# Editing a nanobody against a Solobacterium glutaredoxin domain

The surface covered by this nanobody was an exposed strand of a glutaredoxin domain-containing protein from Solobacterium, together with the turn leading into it and parts of the neighbouring helices. All structures and changes in binding described here came from computation, with nothing measured.

Target: MTKLPQLITTKNCPKCKLIKEYMVQRNFAYEALEAEKNMKLCRNLGIMIAPTMLVHHEDGIEQLIGFEEIQKFVDK

Starting nanobody: DVQLVESGGGLVQPGGSLRLSCAASGDTSRTSQMGWYRQAPGKQRELVATISTGGSTDYADSVKGRFTISRDNAKNTVYLQMNSLRPEDTAVYYCNAMSLYSEYRRIFYWGQGTLVTVSS

Computed backbone of the complex, before any changes:
């Protein structure tokens, strides 16, 4: 089974709020992660921008950076 | 896709040295960075060292001065020279590549890992 996409967000992030609302409207399943509580993960993966979505594959982790790129993935 | 094959792991005494190798193949045209991560039993995977296509390197604080990352452009291969090894360096070492597809899309790949055990 494929691990759910993980959405990295920060506090006081208008685009994070927008993409969460969009994903709820589309009934798109995901796990929300706060960057402030996951700083080691963010550092290890070079995550510098919120929102960023992590999509898990067998051989790697795909990073979709920013509202527009995440929305494109959700619209598939 | 990028395929990564690590080699060079083994058993070594504290204070010893090992050299790890990682050969990259597949669609390496988009690879902007390669490096090494490690995962000790019961712990999360952590960054050890990175090297960019331009040769810029970066190291975790715990390995600075002891480990050196390098690359051989002709062989599409990166190396990790590990000196002054300590028991806490015991881990599975994973080669890593980051492919940059656009400003907003990148993929991190890992190999299958090579075990390094530092024990007396």
């Amino acid at each position: 089974m494929t691990k759910l996409p993980q959405l990295i967000t920060t506090k006081n992030c208008p685009k994070c709020k927008l993409i969460k609302e969009y994903m709820v409207q589309r009934n798109f399943a995901y796990e929300a992660l706060e960057a402030e509580k996951n700083m080691k993960l963010c550092r290890n993966l070079g995550i510098m921008i919120a929102p960023t979505m992590l999509v898990h594959h067998e051989d790697g982790i795909e990073q979709l950076i920013g509202f527009e790129e995440i929305q494109k993935f959700v619209d598939k | 896709d990028v395929q990564l094959v690590e080699s060079g792991g083994g058993l070594v005494q504290p204070g010893g040295s090992l050299r790890l190798s990682c050969a990259a193949s597949g669609d390496t045209s988009r690879t902007s960075q390669m490096g090494w991560y490690r995962q000790a039993p019961g712990k999360q995977r952590e960054l050890v060292a990175t090297i960019s296509t331009g040769g810029s390197t970066d190291y975790a604080d715990s390995v600075k001065g002891r480990f050196t990352i390098s690359r051989d452009n002709a062989k599409n291969t990166v190396y990790l020279q590990m000196n002054s090894l300590r028991p806490e360096d015991t881990a599975v070492y994973y080669c890593n590549a980051m492919s940059l597809y656009s400003e907003y899309r990148r993929i991190f790949y890992w190999g299958q890992g090579t075990l390094v055990t530092v024990s007396s």

Numbering is sequential along each chain, rather than by an antibody scheme. In the starting model, the binder's CDR3 ran alongside the target strand, with Y104, R106, F108 and framework W110 making backbone hydrogen bonds to the target's I65, Q63, I61 and D59, respectively. The binder's framework Y37 and R45 hydrogen-bonded to the target's N44. Each candidate was made from the best design so far and compared with it.

1. The first candidate combined R105Y, I107T, F108W and Y109H in CDR3. R105 had formed a salt bridge with the target's E62 and touched L64, I107 had rested against E62, F108 against L45 and Q63, and Y109 against D59. With these edits, predicted association deteriorated sharply. The binder could not be placed reliably, so no single edit could be blamed, and the starting design stayed.

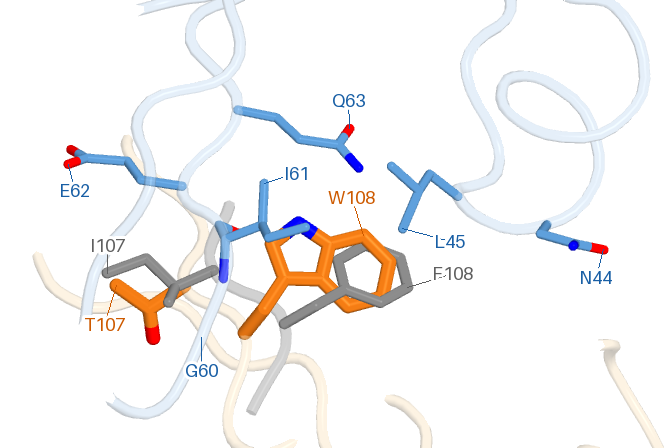
F108W and I107T near the target's L45, I61, E62 and Q63, with old side chains gray, new ones orange and target residues blue. These views use one predicted model apiece and draw its polar contacts as dashes; the description keeps to bonds found in a majority of the models.

2. Y109D replaced the ring that lay against the target's D59. The candidate behaved as a severely compromised binder in the prediction. No dependable pose emerged, but setting one carboxylate beside another probably introduced repulsion while also removing the ring's contact.

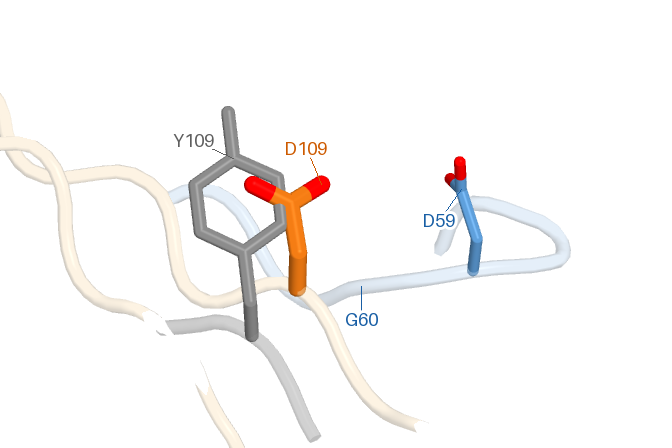
Y109D beside the target's D59 and G60.

3. Y104L, R105H and I107F came together. Y104 had touched the target's I65 and E69, R105 had paired with E62, and I107 had touched only E62. Against the best design so far, predicted binding was stronger, and all three edits were carried forward. L104 kept the tyrosine's contacts, H105 exchanged the salt bridge for a hydrogen bond to E62, and F107 spread across the target's H57 and D59 through E62. Elsewhere, the binder's Q44 reached the target's K40 and R106 reached I65, while W110 lost touch with L45 and I61. The broad cover from F107 was a plausible source of the gain, though these edits were not separated.

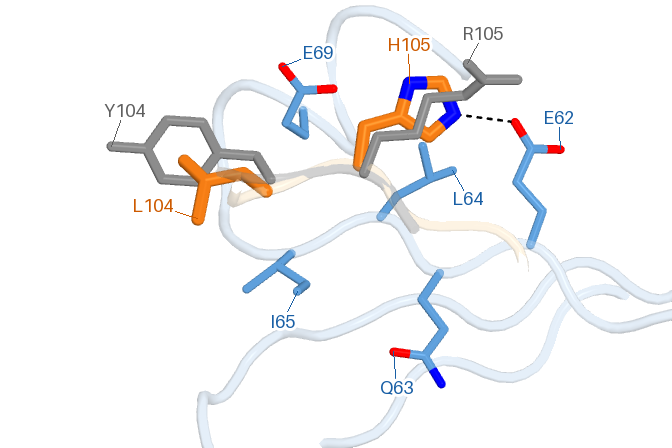
Y104L and R105H beside the target's E62, L64, I65 and E69.

4. This candidate carried S102A, L104E, F108Y and Y109V. S102 had grazed the target's E69, L104 had met I65 and E69, F108 had leaned on L45, and Y109 on D59. Predicted binding worsened greatly, and the binder had no settled placement. A glutamate near the target's E69 may have been repelled, but the other edits could equally have contributed.

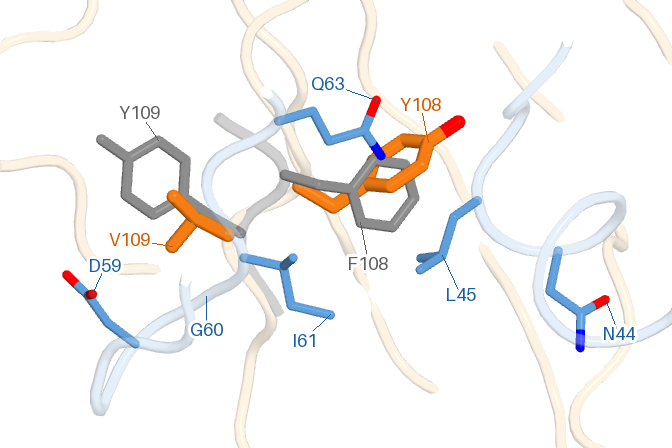
F108Y and Y109V near the target's L45, D59, G60 and I61.

5. T28I changed a CDR1 residue with no persistent contact with the target. Carrying it, the binder was expected to attach far less firmly. Its position became uncertain, a result that the interface contacts did not explain.

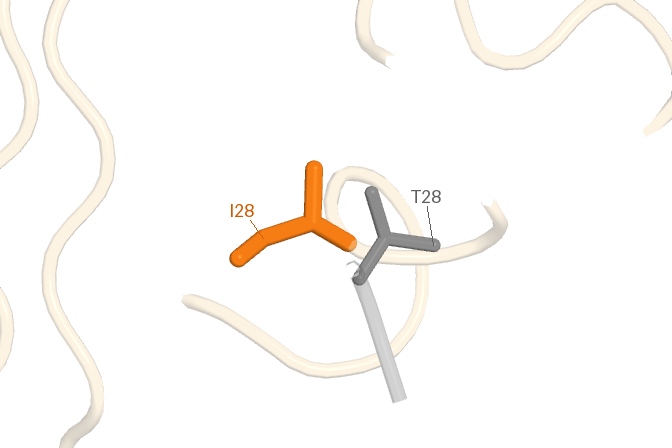
T28I, with no target residue close enough to be drawn.

6. R106T shortened a residue whose backbone bonded to the target's Q63 and which also lay against I65. Applied to the best design so far, it strongly disfavored binding in the model, leaving no trustworthy pose. Threonine can make the same backbone bonds and generally suits strands, so the loss suggested that the arginine side chain itself mattered, perhaps through its reach across the target strand.

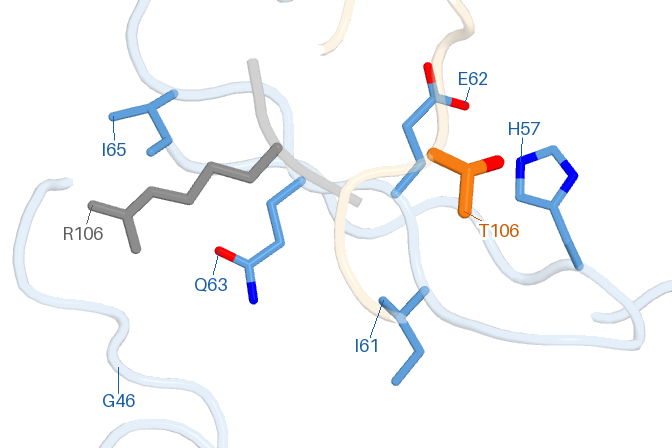
R106T near the target's G46, Q63 and I65.

7. S102F put a large ring where serine had only brushed the target's E69. With this edit, modelled association fell away steeply, and no clear arrangement was found. The ring may have crowded the edge of the site or altered the CDR3 loop, since so faint a contact would hardly account for the loss.

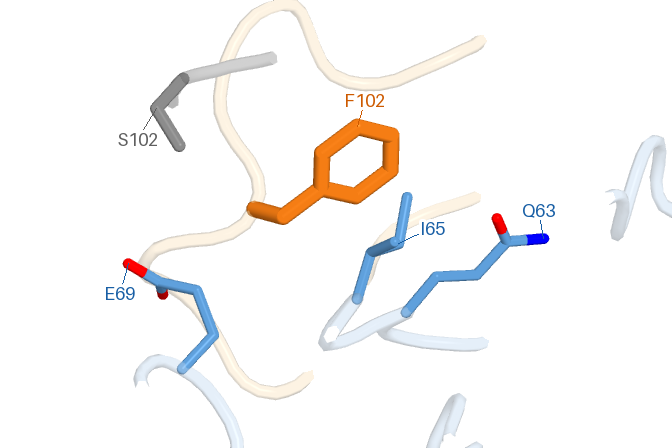
S102F near the target's Q63, I65 and E69.

8. L104V, H105A, R106I and F107V changed a continuous stretch that had covered the target from H57 to E69, including the hydrogen bond from H105 to E62. The candidate was predicted to be a much poorer binder and could not be positioned with confidence. These smaller aliphatic side chains probably gave up too much contact and polar bonding, even though the backbone could in principle still pair.

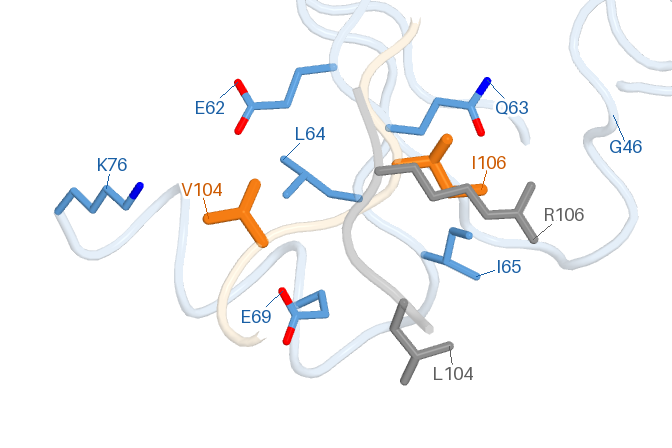
R106I and L104V along the target's Q63, L64, I65 and E69.

9. L104G, R106V and F108L altered residues whose backbones bonded to the target's I65, Q63 and I61, with F108 also touching L45. Predicted binding was weaker than for the best design so far, and the pose was unresolved. Glycine may have loosened the strand, and valine lacked the arginine's reach, but the effect of each edit remained unknown.

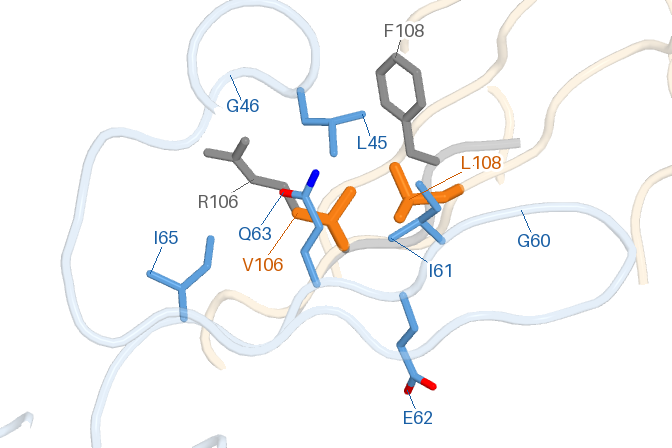
R106V and F108L near the target's L45, I61, Q63 and I65.

10. R106K, F107L and F108V were applied together. R106 had contacted the target's Q63 and I65, F107 the turn from H57 to E62, and F108 both L45 and I61. Computed binding worsened markedly, with no convincing placement. Lysine preserved the charge at 106, but that was not enough in a candidate that also shed both rings.

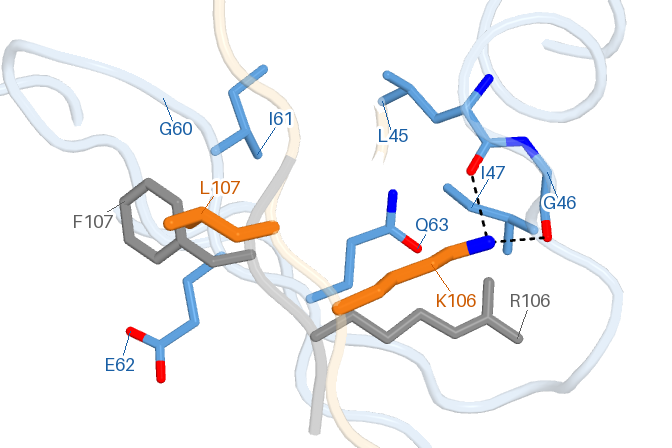
R106K and F107L near the target's G60, I61, E62 and Q63.

11. H105K replaced the histidine that hydrogen-bonded to the target's E62 and rested against L64. The binder was predicted to attach much less firmly, and its pose was poorly defined. Lysine might have been expected to suit a glutamate, and the original arginine had formed a salt bridge here. Histidine and arginine both end in flat groups, so shape and hydrogen-bond geometry may have mattered more than charge.

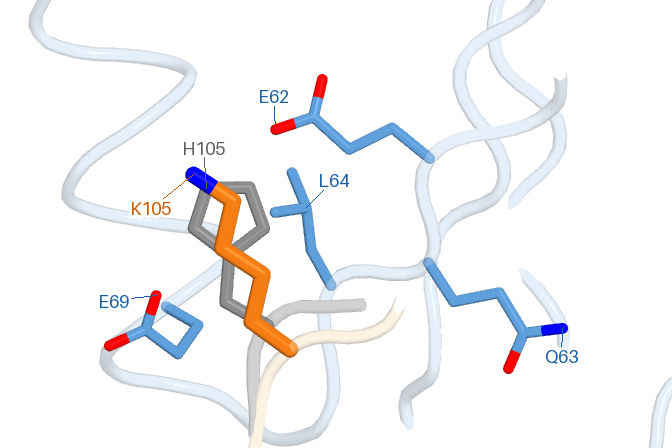
H105K beside the target's E62, L64 and E69.

12. This candidate brought together E103M, R106H and F107K. E103 had just skimmed the target's I65, R106 had met Q63 and I65, and F107 had covered the turn. In the prediction, the combination heavily disfavored binding and gave no reliable pose. Losing both the long arginine and the broad ring was a reasonable explanation, though an untested one.

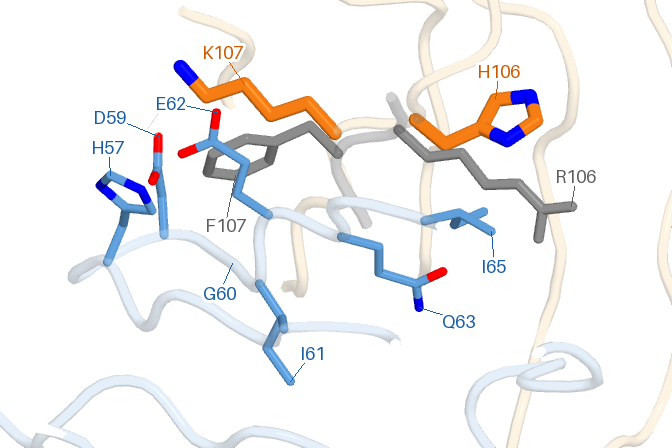
R106H and F107K along the target's H57, D59, E62, Q63 and I65.

13. S102D placed an acid where serine had lightly touched the target's E69. Predicted association deteriorated severely, and the binder could not be located with any certainty. Repulsion from E69 was possible, but uncharged phenylalanine had also fared badly here, so a need for a small neutral residue fitted both results better.

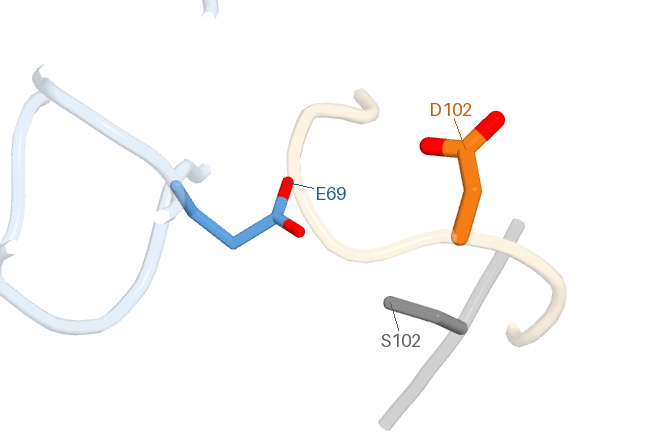
S102D near the target's E69.

14. F108L, now alone, replaced the ring that touched the target's L45 at a position backbone-bonded to I61. The candidate behaved as an improved binder in the model, and the edit was kept. L108 retained the backbone bond but no longer touched L45. The binder's W110 gained contact with the target's G60, while its Q44 lost K40. In this design R106 also hydrogen-bonded to the target's Q63 side chain and G46 backbone, so the smaller residue may have let its neighbours settle better. The loss in candidate 9 therefore probably came from the accompanying edits.

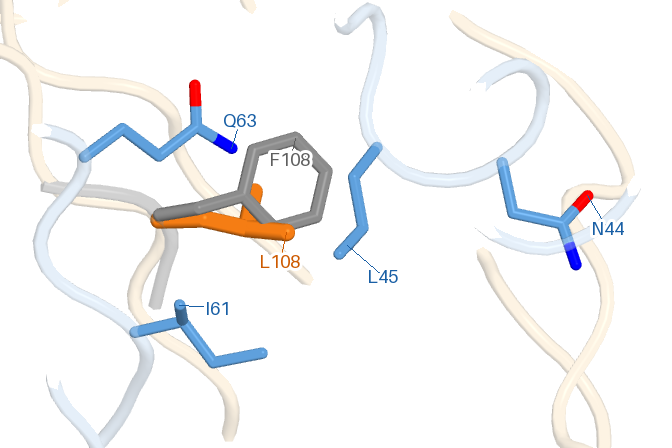
F108L near the target's N44, L45, I61 and Q63.

15. R106K, F107Y and L108Y came next. R106 had engaged the target's G46, Q63 and I65, F107 had lain over the turn, and L108 had bonded to I61 through its backbone. Against the best design so far, predicted binding was far weaker, with no credible pose. Lysine cannot reproduce arginine's spread of hydrogen-bond donors, and a ring returned to 108, either of which might have hurt, as might the hydroxyl at 107.

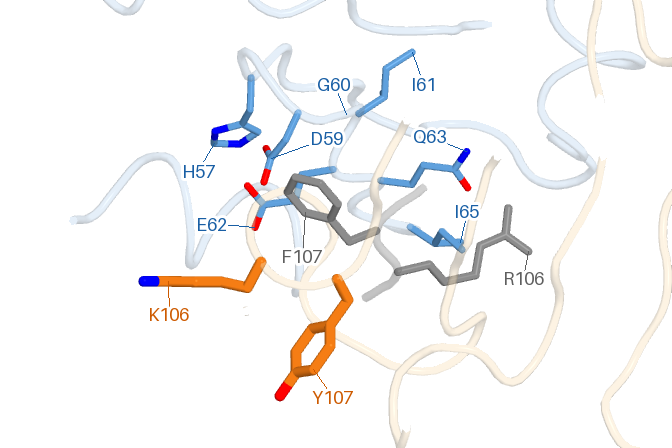
R106K and F107Y along the target's H57, G60, E62, Q63 and I65.

16. F107M exchanged the ring spanning the target's H57 and D59 through E62 for a flexible chain. Predicted binding worsened. M107 kept the other contacts but lost D59, suggesting that a broad, rigid ring covered this turn better than hydrophobic bulk alone.

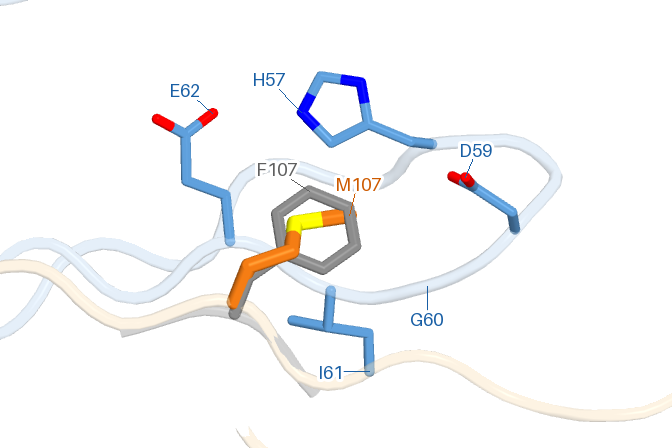
F107M against the target's H57, D59, G60, I61 and E62.

17. L104V, L108T and Y109H were combined. L104 and L108 had made backbone bonds with the target's I65 and I61, and Y109 had rested on D59. With these edits, the binder was expected to attach less firmly. Both backbone bonds survived, and V104 touched E69 as well as I65, but H109 only grazed D59 and G60. The binder's R45 also lost its hydrogen bond to the target's N44, and R106 its side-chain bond to Q63. Together these losses probably outweighed the added contact.

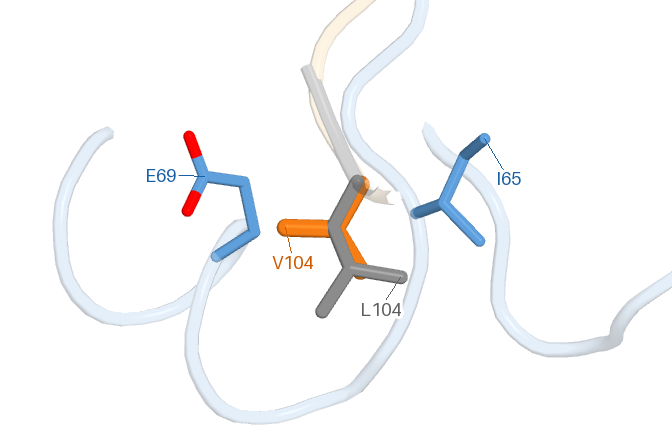
L104V beside the target's I65 and E69.

18. This candidate carried T31V in CDR1, D58N in CDR2, and L104N and Y109K in CDR3. T31 and D58 had made no lasting target contact, L104 had bonded to and rested on the target's I65, and Y109 had lain against D59. The combination favored binding in the prediction and was carried forward. V31 and N58 stayed clear of the target, N104 preserved the I65 contacts, and K109 added a salt bridge to D59. That charge pairing was the likeliest benefit and agreed with the poor showing of Y109D, although lysine was never tested alone.

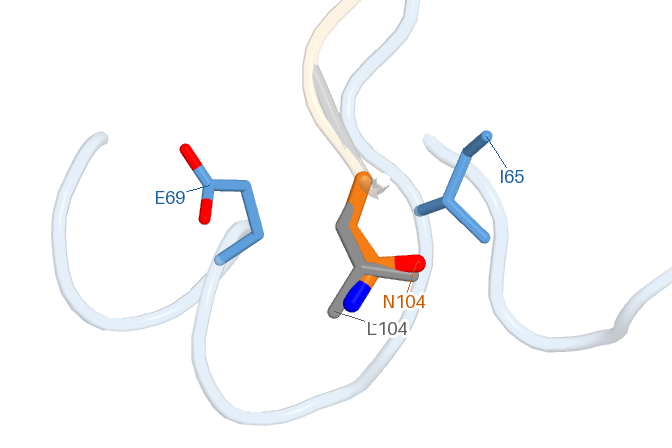
L104N beside the target's I65 and E69.

Candidate 18 was the best design overall, differing from the start by T31V, D58N, Y104N, R105H, I107F, F108L and Y109K. It was predicted to bind far better than the starting nanobody, with moderate confidence in the modelled interface.

Final nanobody: DVQLVESGGGLVQPGGSLRLSCAASGDTSRVSQMGWYRQAPGKQRELVATISTGGSTNYADSVKGRFTISRDNAKNTVYLQMNSLRPEDTAVYYCNAMSLYSENHRFLKWGQGTLVTVSS

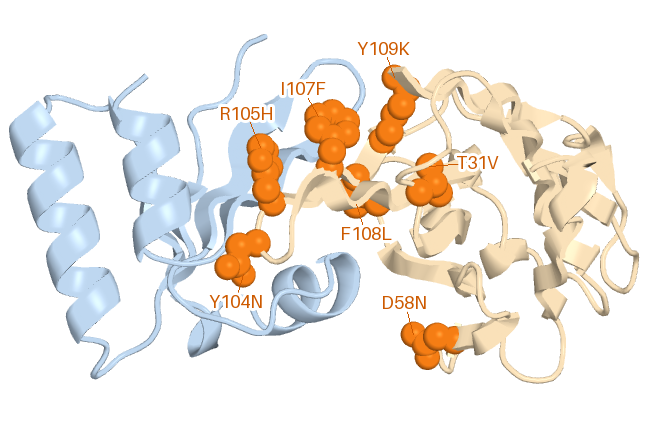
The final complex, with the target pale blue, the binder pale orange and side chains that differ from the start as orange spheres.

For this target, the predictions favored a binder that paired with the exposed strand through backbone hydrogen bonds from positions 104, 106, 108 and 110, while framework Y37 and L47 held the target's N44. Position 104 was fairly permissive, with tyrosine, leucine, valine and asparagine all keeping the bond to the target's I65.

Among the binder's side chains, the predictions favored histidine at 105, which in the final model reached the target's E62, L64 and E69, and arginine at 106 for G46, Q63 and I65. They preferred phenylalanine at 107 to cover the turn, leucine over phenylalanine at 108, and lysine at 109 opposite the target's D59, though the evidence for that lysine came from a combined edit.

They argued against an acid at 109, bulk or negative charge at 102, lysine at 105, methionine at 107 and isoleucine at 28, despite its distance from the interface. Every candidate that replaced R106 also lost predicted binding, although only threonine was tried there alone.